The target is large ribosomal subunit protein uL29 from the Bacteroidota/Chlorobiota group.

Target sequence: MRVRDRSPKPFRLMDADQIRDLSIAEIETRIDEEEEELEELQFQHAIRGRLENPMLLRTKRRLIARLKTIRNEKQAVEEEPA

Starting antibody Fv, numbered sequentially along each chain: VH: DVQLQESGPSLVKPSQTLSLTCSVTGDSITSGLWSWIRKFPGNRLEYMGYVGKRGSTYYNPSLKSRISITRDTSKNQYYLDLNSVTTEDTATYYCANYRGLYWGQGTLVTVSA VL: DIVLTQSPATLSVTPGNSVSLSCRASQSIEVYLHWYQQKSHESPRLLIKFAQMLESGIPSRFSGSGSGTDFTLSINSVETEDFGMYFCQQRQTSNTTFGGGTKLEIK

Modelled complex:
Amino acid sequence: MRVRDRSPKPFRLMDADQIRDLSIAEIETRIDEEEEELEELQFQHAIRGRLENPMLLRTKRRLIARLKTIRNEKQAVEEEPA
Amino acid sequence: DVQLQESGPSLVKPSQTLSLTCSVTGDSITSGLWSWIRKFPGNRLEYMGYVGKRGSTYYNPSLKSRISITRDTSKNQYYLDLNSVTTEDTATYYCANYRGLYWGQGTLVTVSA
Amino acid sequence: DIVLTQSPATLSVTPGNSVSLSCRASQSIEVYLHWYQQKSHESPRLLIKFAQMLESGIPSRFSGSGSGTDFTLSINSVETEDFGMYFCQQRQTSNTTFGGGTKLEIK
């Protein structure tokens, strides 16, 4: 099995371990920020017909999905009494 | 078009709470994230925090014990409360949207006995 | 905290000449860097977002470049209305920070 590269990625992409170090409140804040920036990029894409860095949209969508998944996982664990 | 306007006192005594209002026109404050930023003498900018969708907040860790940002969606306003101020809190305070596209004109708040 | 170091602190230029302003981050912020202009008695104005995307209504003589830790704002053929303060801002983390600014002044 190949060891995964932990070097900084060219786009804003946190891995699952980094997200799990955040509190639920921090994750929710990050989701709001990323959704706000995604809306800005989607608007610019619609106006210009393209982005100068089209991978930004894809990267943000992936990050948002990962944040939400881990938030839901953490909420389920923290709500379990035992 | 979106416009922001800060309002509140220009003079606050040490140990009191600095309270400011940002009035937003041209957009609903429920549709985005809304920030407070301050500029100290000497042109240093500090991001203070925001209130956002569903009332979520972010606060700069250096201010976390003293700051509160709230909103009133019926008035389309959001607020800054900064507790226990000192003369080091003397600054021009701006409200702005998270993206930094729209800013108020700024209000100077002096903390002085 | 991610520290943004802007250089030079002051840059004197004759109108018509071109300049470059530097912003260096203490760790990688990828492309999550934004540039603002602030003239005397005005609020900050967003110029460049995501390192290189020109904001609507900003003259094309402004451009941004860089990624990771080293970023540049370039102004081709500086005009008299361009004098003022320039700030960079990172939004890689929720603890967003600003650089110390560069003052662009007439030579």

All structures and outcomes here are computed predictions, with no experiment to confirm them.

## Heavy-chain Y50->S

Binding by the heavy-chain Y50->S mutant is predicted to resemble that of the starting design, which remains the current lead. This CDR-H2 tyrosine lies against target T29 and E33, hydrogen bonding to the T29 backbone and to E33, whereas serine makes no steady contact. Nearby adjustments may compensate, including heavy-chain S56 moving its hydrogen bond from target D32 to T29.

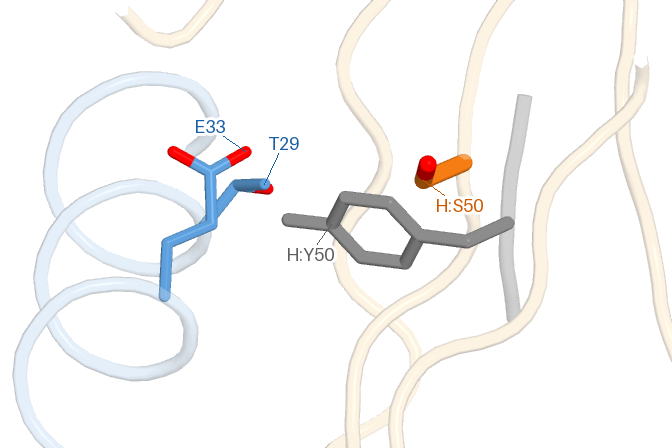
Heavy-chain Y50->S beside target T29 and E33, with the old side chain gray, the new one orange and target residues blue. Each close-up shows one of several predicted models, with close polar atoms joined by dashes; the discussion ignores those that don't recur across predictions.

## Heavy-chain R99->P, light-chain T93->R

After heavy-chain R99->P and light-chain T93->R, the binder is predicted to bind more loosely, and neither mutation is kept. In CDR-H3, R99 forms salt bridges with target E36 and E39, while proline only grazes E36. The new CDR-L3 arginine reaches target M14. Losing a positive charge beside the acidic helix is a plausible cause, though the mutations are not separated.

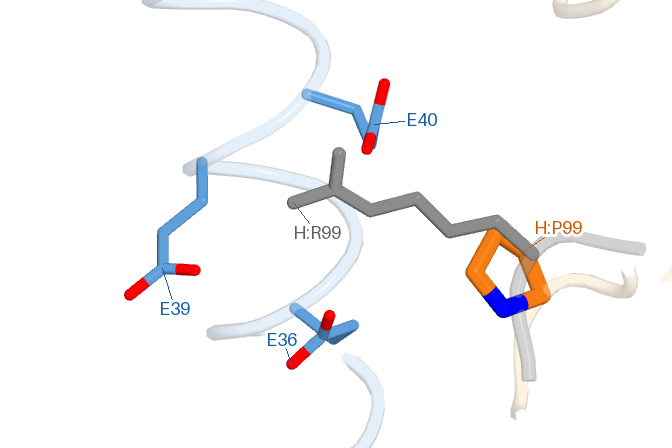
Heavy-chain R99->P with target E36, E39 and E40.

## Heavy-chain Y58->S, light-chain S94->H

The mutant combining heavy-chain Y58->S and light-chain S94->H may well bind as tightly as the current lead, by prediction, and is set aside. Heavy-chain position 58 stays at the fringe near target T29. In CDR-L3, histidine preserves serine's hydrogen bond to target E33. Heavy-chain K53 loses its salt bridges to target E36 and E39 without evident net cost.

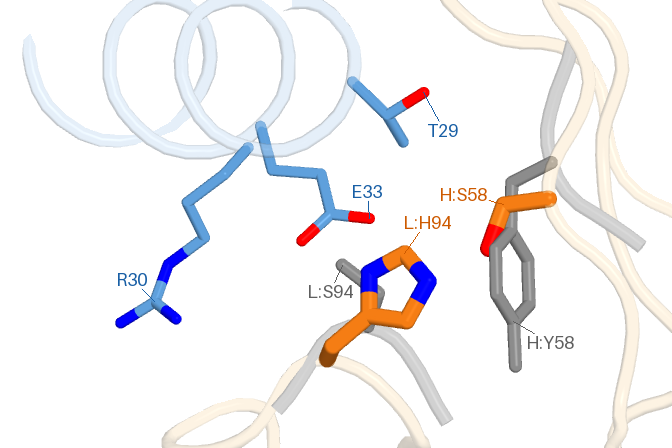
Light-chain S94->H and heavy-chain Y58->S near target T29, R30 and E33.

## Light-chain M53->F

Predicted binding by the light-chain M53->F mutant surpasses that of the current lead, so the mutation is carried forward. Methionine in CDR-L2 rests against target Q44, while phenylalanine also reaches R48 and L51. The broad ring probably helps by covering the leucine and the nonpolar stems of the other side chains. Elsewhere, heavy-chain Y98 gains a hydrogen bond to target E37.

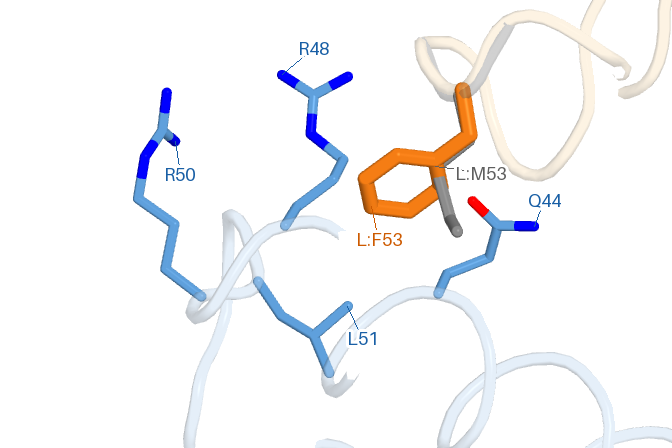
Light-chain M53->F with target Q44, R48, R50 and L51, the old binder overlaid on the new pose.

## Heavy-chain T57->V

After heavy-chain T57->V, the binder is expected to bind as before, and the current lead stands. Both side chains merely brush target T29 from CDR-H2, so exchanging a hydroxyl for a methyl appears to matter little here.

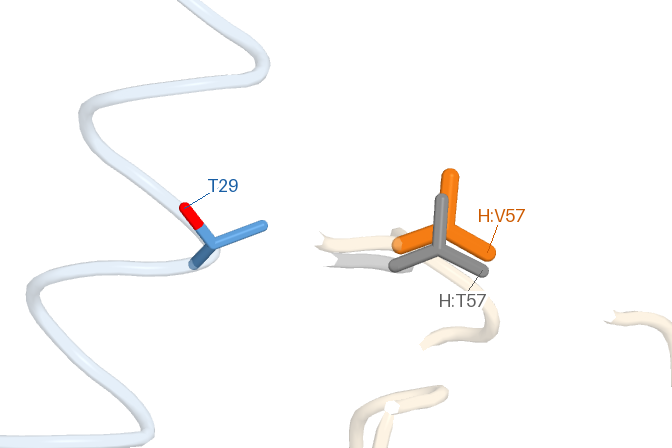
Heavy-chain T57->V beside target T29.

## Heavy-chain Y98->K

Taken alone, heavy-chain Y98->K is predicted to loosen binding relative to the current lead, and it is dropped. The CDR-H3 tyrosine lies along target E33 and E36 and hydrogen bonds to E37. Lysine forms a salt bridge with E33 but gives up the other residues, and heavy-chain K53 loses its bridge to target E36. Even on this acidic surface, a ring's coverage seems worth more at this position than an added charge.

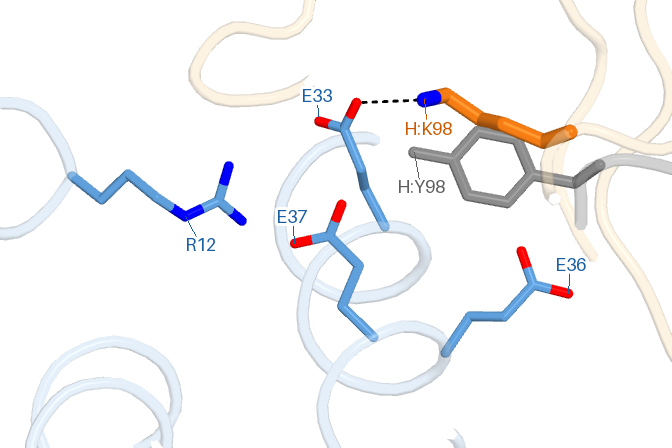
Heavy-chain Y98->K with target R12, E33, E36 and E37.

## Heavy-chain Y58->H

Computed binding by the heavy-chain Y58->H mutant resembles that of the current lead, which is retained. Tyrosine only skims target T29, and histidine has no consistent contact. Together with the earlier serine, this suggests the position contributes little.

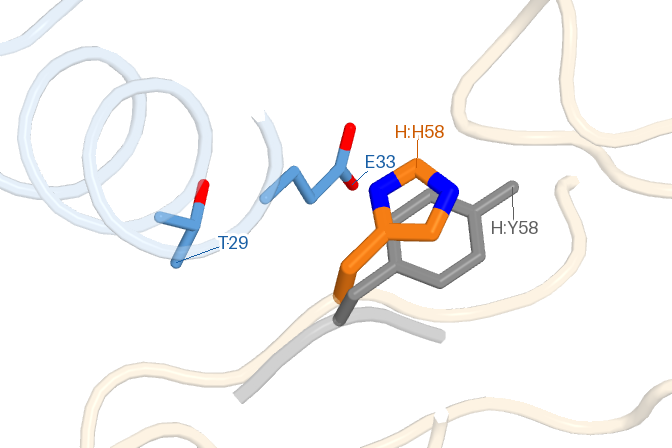
Heavy-chain Y58->H near target T29 and E33.

## Heavy-chain Y50->F

After heavy-chain Y50->F, modelled binding is much as before, and tyrosine stays. Phenylalanine still sits against target T29 and E33 but lacks the hydroxyl for hydrogen bonding, while heavy-chain Y98 picks up a hydrogen bond to E33. Since serine is also tolerated, neither ring nor tyrosine hydroxyl appears essential.

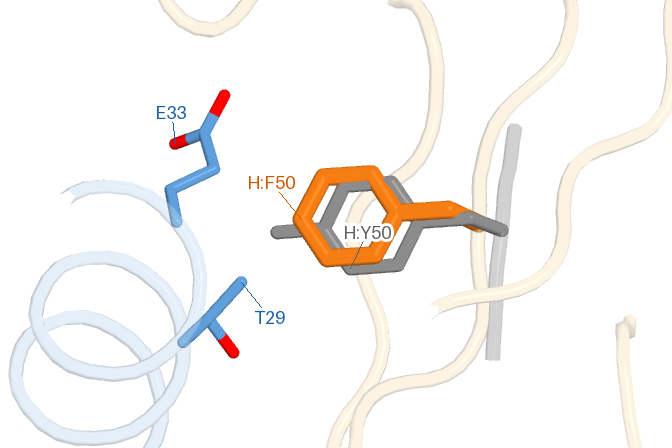
Heavy-chain Y50->F beside target T29 and E33.

## Light-chain S94->M

On its own, light-chain S94->M gives a mutant predicted to bind far less tightly than the current lead, and it is discarded. Serine hydrogen bonds to target E33, but the methionine mutant cannot be placed reliably, so no new contacts explain the loss. Histidine kept that bond in an earlier double mutant, hinting that polarity matters more here than small size.

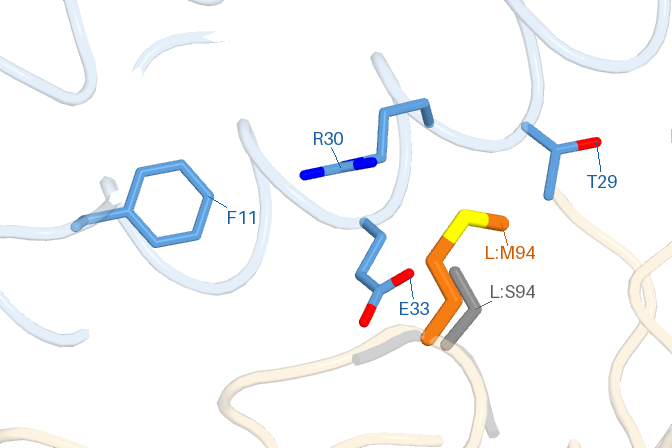
Light-chain S94->M with target F11, T29, R30 and E33.

## Light-chain F50->Y and F53->R

Predicted binding by the mutant with light-chain F50->Y and F53->R trails that of the current lead, so the pair is rejected. In CDR-L2, F50 contacts target E37, E40 and L41, whereas tyrosine here hydrogen bonds to E36. Light-chain R53 meets target E40 and Q44, loses L51 and brings its positive charge close to target R48. That repulsion may contribute, as may the loss of heavy-chain L33 and Y50 contacts with target E33.

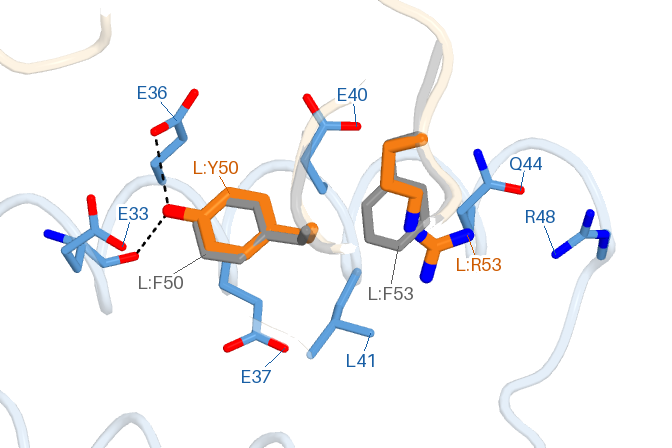
Light-chain F50->Y and F53->R with target E33, E36, E37, E40, L41, Q44 and R48, the old binder overlaid on the new pose.

## Light-chain F50->Y

After light-chain F50->Y alone, the binder is predicted to bind tighter and becomes the current lead. The ring stays against target E40 and L41 and adds a hydrogen bond to E37, a natural partner for a hydroxyl. Target E40 also trades its salt bridge with light-chain R91 for one with heavy-chain R99. The previous loss therefore probably stems from light-chain F53->R, by itself or in combination.

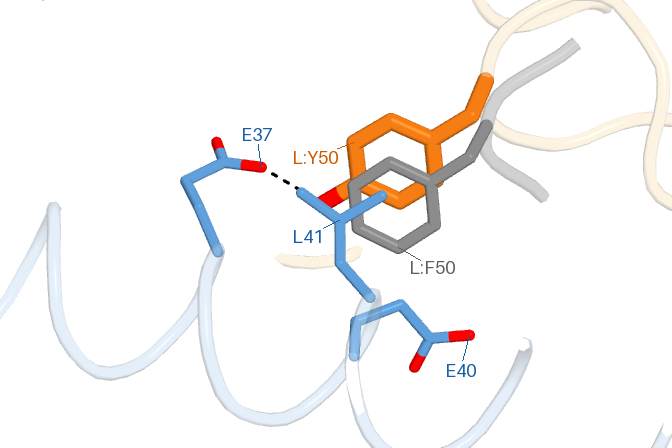
Light-chain F50->Y with target E37, E40 and L41.

## Heavy-chain R99->E, light-chain F53->Q

The mutant with heavy-chain R99->E and light-chain F53->Q may well bind less tightly than the current lead, according to the prediction, and is dropped. Heavy-chain R99 forms salt bridges with target E36, E39 and E40; glutamate forfeits them and puts a negative charge beside E36. Light-chain Q53 exchanges the ring's contact with target Q44 and R48 for glancing ones around L51, and the binder shifts position. Either mutation could account for the loss.

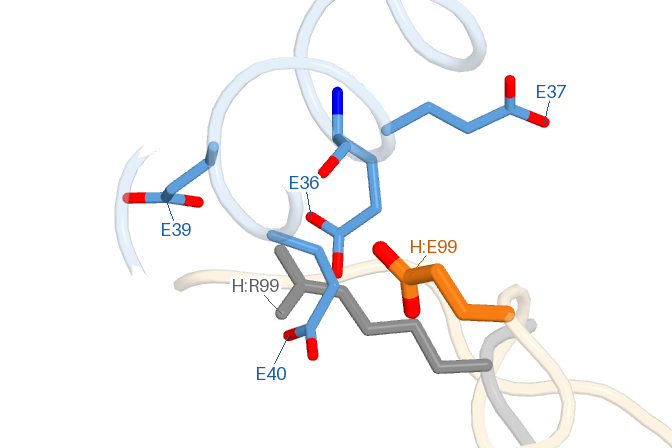
Heavy-chain R99->E with target E36, E37, E39 and E40.

## Heavy-chain S56->Y and Y98->W

Modelled binding by the mutant with heavy-chain S56->Y and Y98->W surpasses that of the current lead, and both mutations are kept. In CDR-H2, tyrosine settles onto target A25 and E28, which serine hardly reaches, and neighboring heavy-chain R54 gains a salt bridge to E28. Tryptophan spreads across target E33, E36 and E37.

Target E37 loses its hydrogen bonds from heavy-chain Y98 and light-chain Y50, along with its salt bridge to light-chain R91. Broader aromatic coverage may outweigh these losses, but neither mutation can be credited separately.

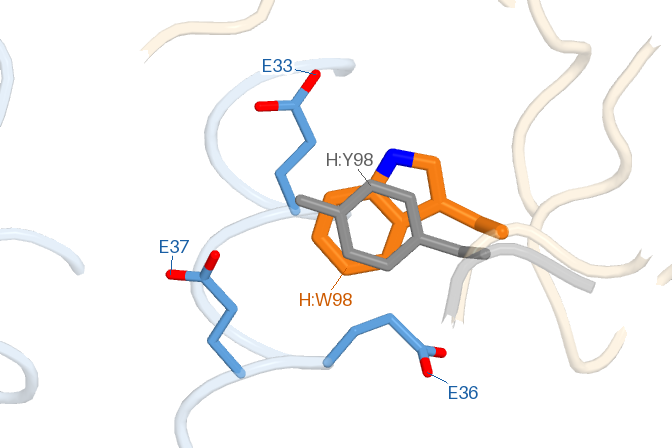
Heavy-chain Y98->W with target E33, E36 and E37.

## Heavy-chain R99->V, light-chain K49->H

After heavy-chain R99->V and light-chain K49->H, the binder is expected to bind more loosely, so the current lead stands. Valine touches target E36, E37 and E40 but cannot replace arginine's salt bridges to E36 and E39. In the light-chain framework, histidine turns lysine's salt bridge with target E40 into a hydrogen bond. The pose moves, and heavy-chain Y50 leaves target T29. Reduced charge pairing is a likely explanation, with each mutation's share unknown.

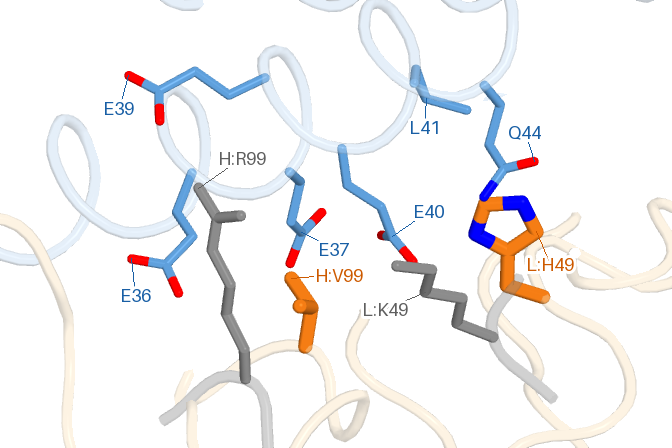
Heavy-chain R99->V and light-chain K49->H with target E36, E37, E39, E40, L41 and Q44.

## Light-chain T93->S

Taken alone, the light-chain T93->S mutant is predicted to bind about as tightly as the current lead and is not adopted. Both CDR-L3 side chains rest against target F11, so threonine's extra methyl seems dispensable.

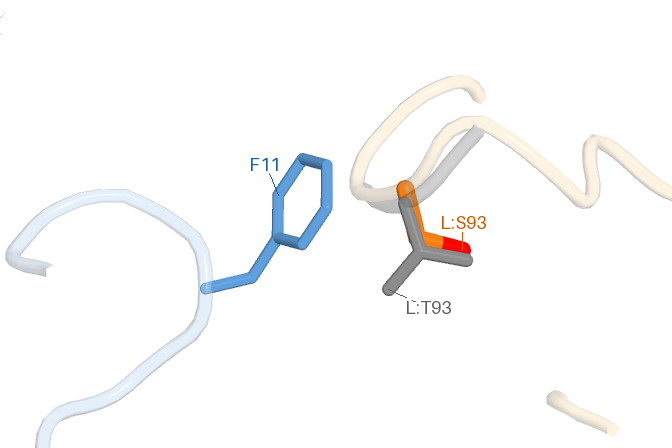
Light-chain T93->S beside target F11.

## The final design and what the target favors

The best design carries heavy-chain S56->Y and Y98->W with light-chain F50->Y and M53->F. Its predicted binding is far better than that of the start, and its modelled interface is moderately confident.

Final sequence: VH: DVQLQESGPSLVKPSQTLSLTCSVTGDSITSGLWSWIRKFPGNRLEYMGYVGKRGYTYYNPSLKSRISITRDTSKNQYYLDLNSVTTEDTATYYCANWRGLYWGQGTLVTVSA VL: DIVLTQSPATLSVTPGNSVSLSCRASQSIEVYLHWYQQKSHESPRLLIKYAQFLESGIPSRFSGSGSGTDFTLSINSVETEDFGMYFCQQRQTSNTTFGGGTKLEIK

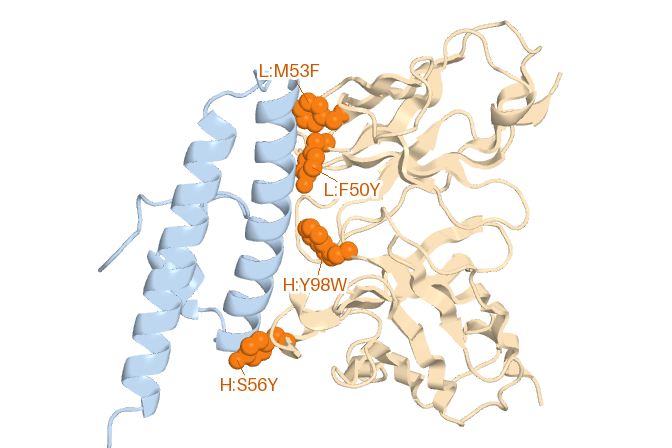
The whole final complex, with the target pale blue, the binder pale orange and side chains that differ from the start as orange spheres.

The predictions favor a binder that meets the target's acidic helix, from E28 to E40, with both positive charges and aromatic rings. Heavy-chain R99 pairs with target E36 and E39, heavy-chain R54 with target E28 and D32, and light-chain K49 with target E40. Every mutant replacing heavy-chain R99 fares worse, although each carries a second mutation.

Rings are favored at heavy-chain 98 over target E33, E36 and E37, with tryptophan there and tyrosine at heavy-chain 56 supported as a pair. Light-chain 50 favors tyrosine against target E37, E40 and L41, and light-chain 53 favors phenylalanine against target Q44, R48 and L51. Light-chain 94 appears to need a side chain that can hydrogen bond to target E33.

The predictions argue against methionine at light-chain 94 and lysine at heavy-chain 98. Less directly, they discourage placing a negative charge beside target E36 or a positive one beside target R48. Heavy-chain 50, 57 and 58 and light-chain 93 tolerate the substitutions tried but show no predicted gain from them.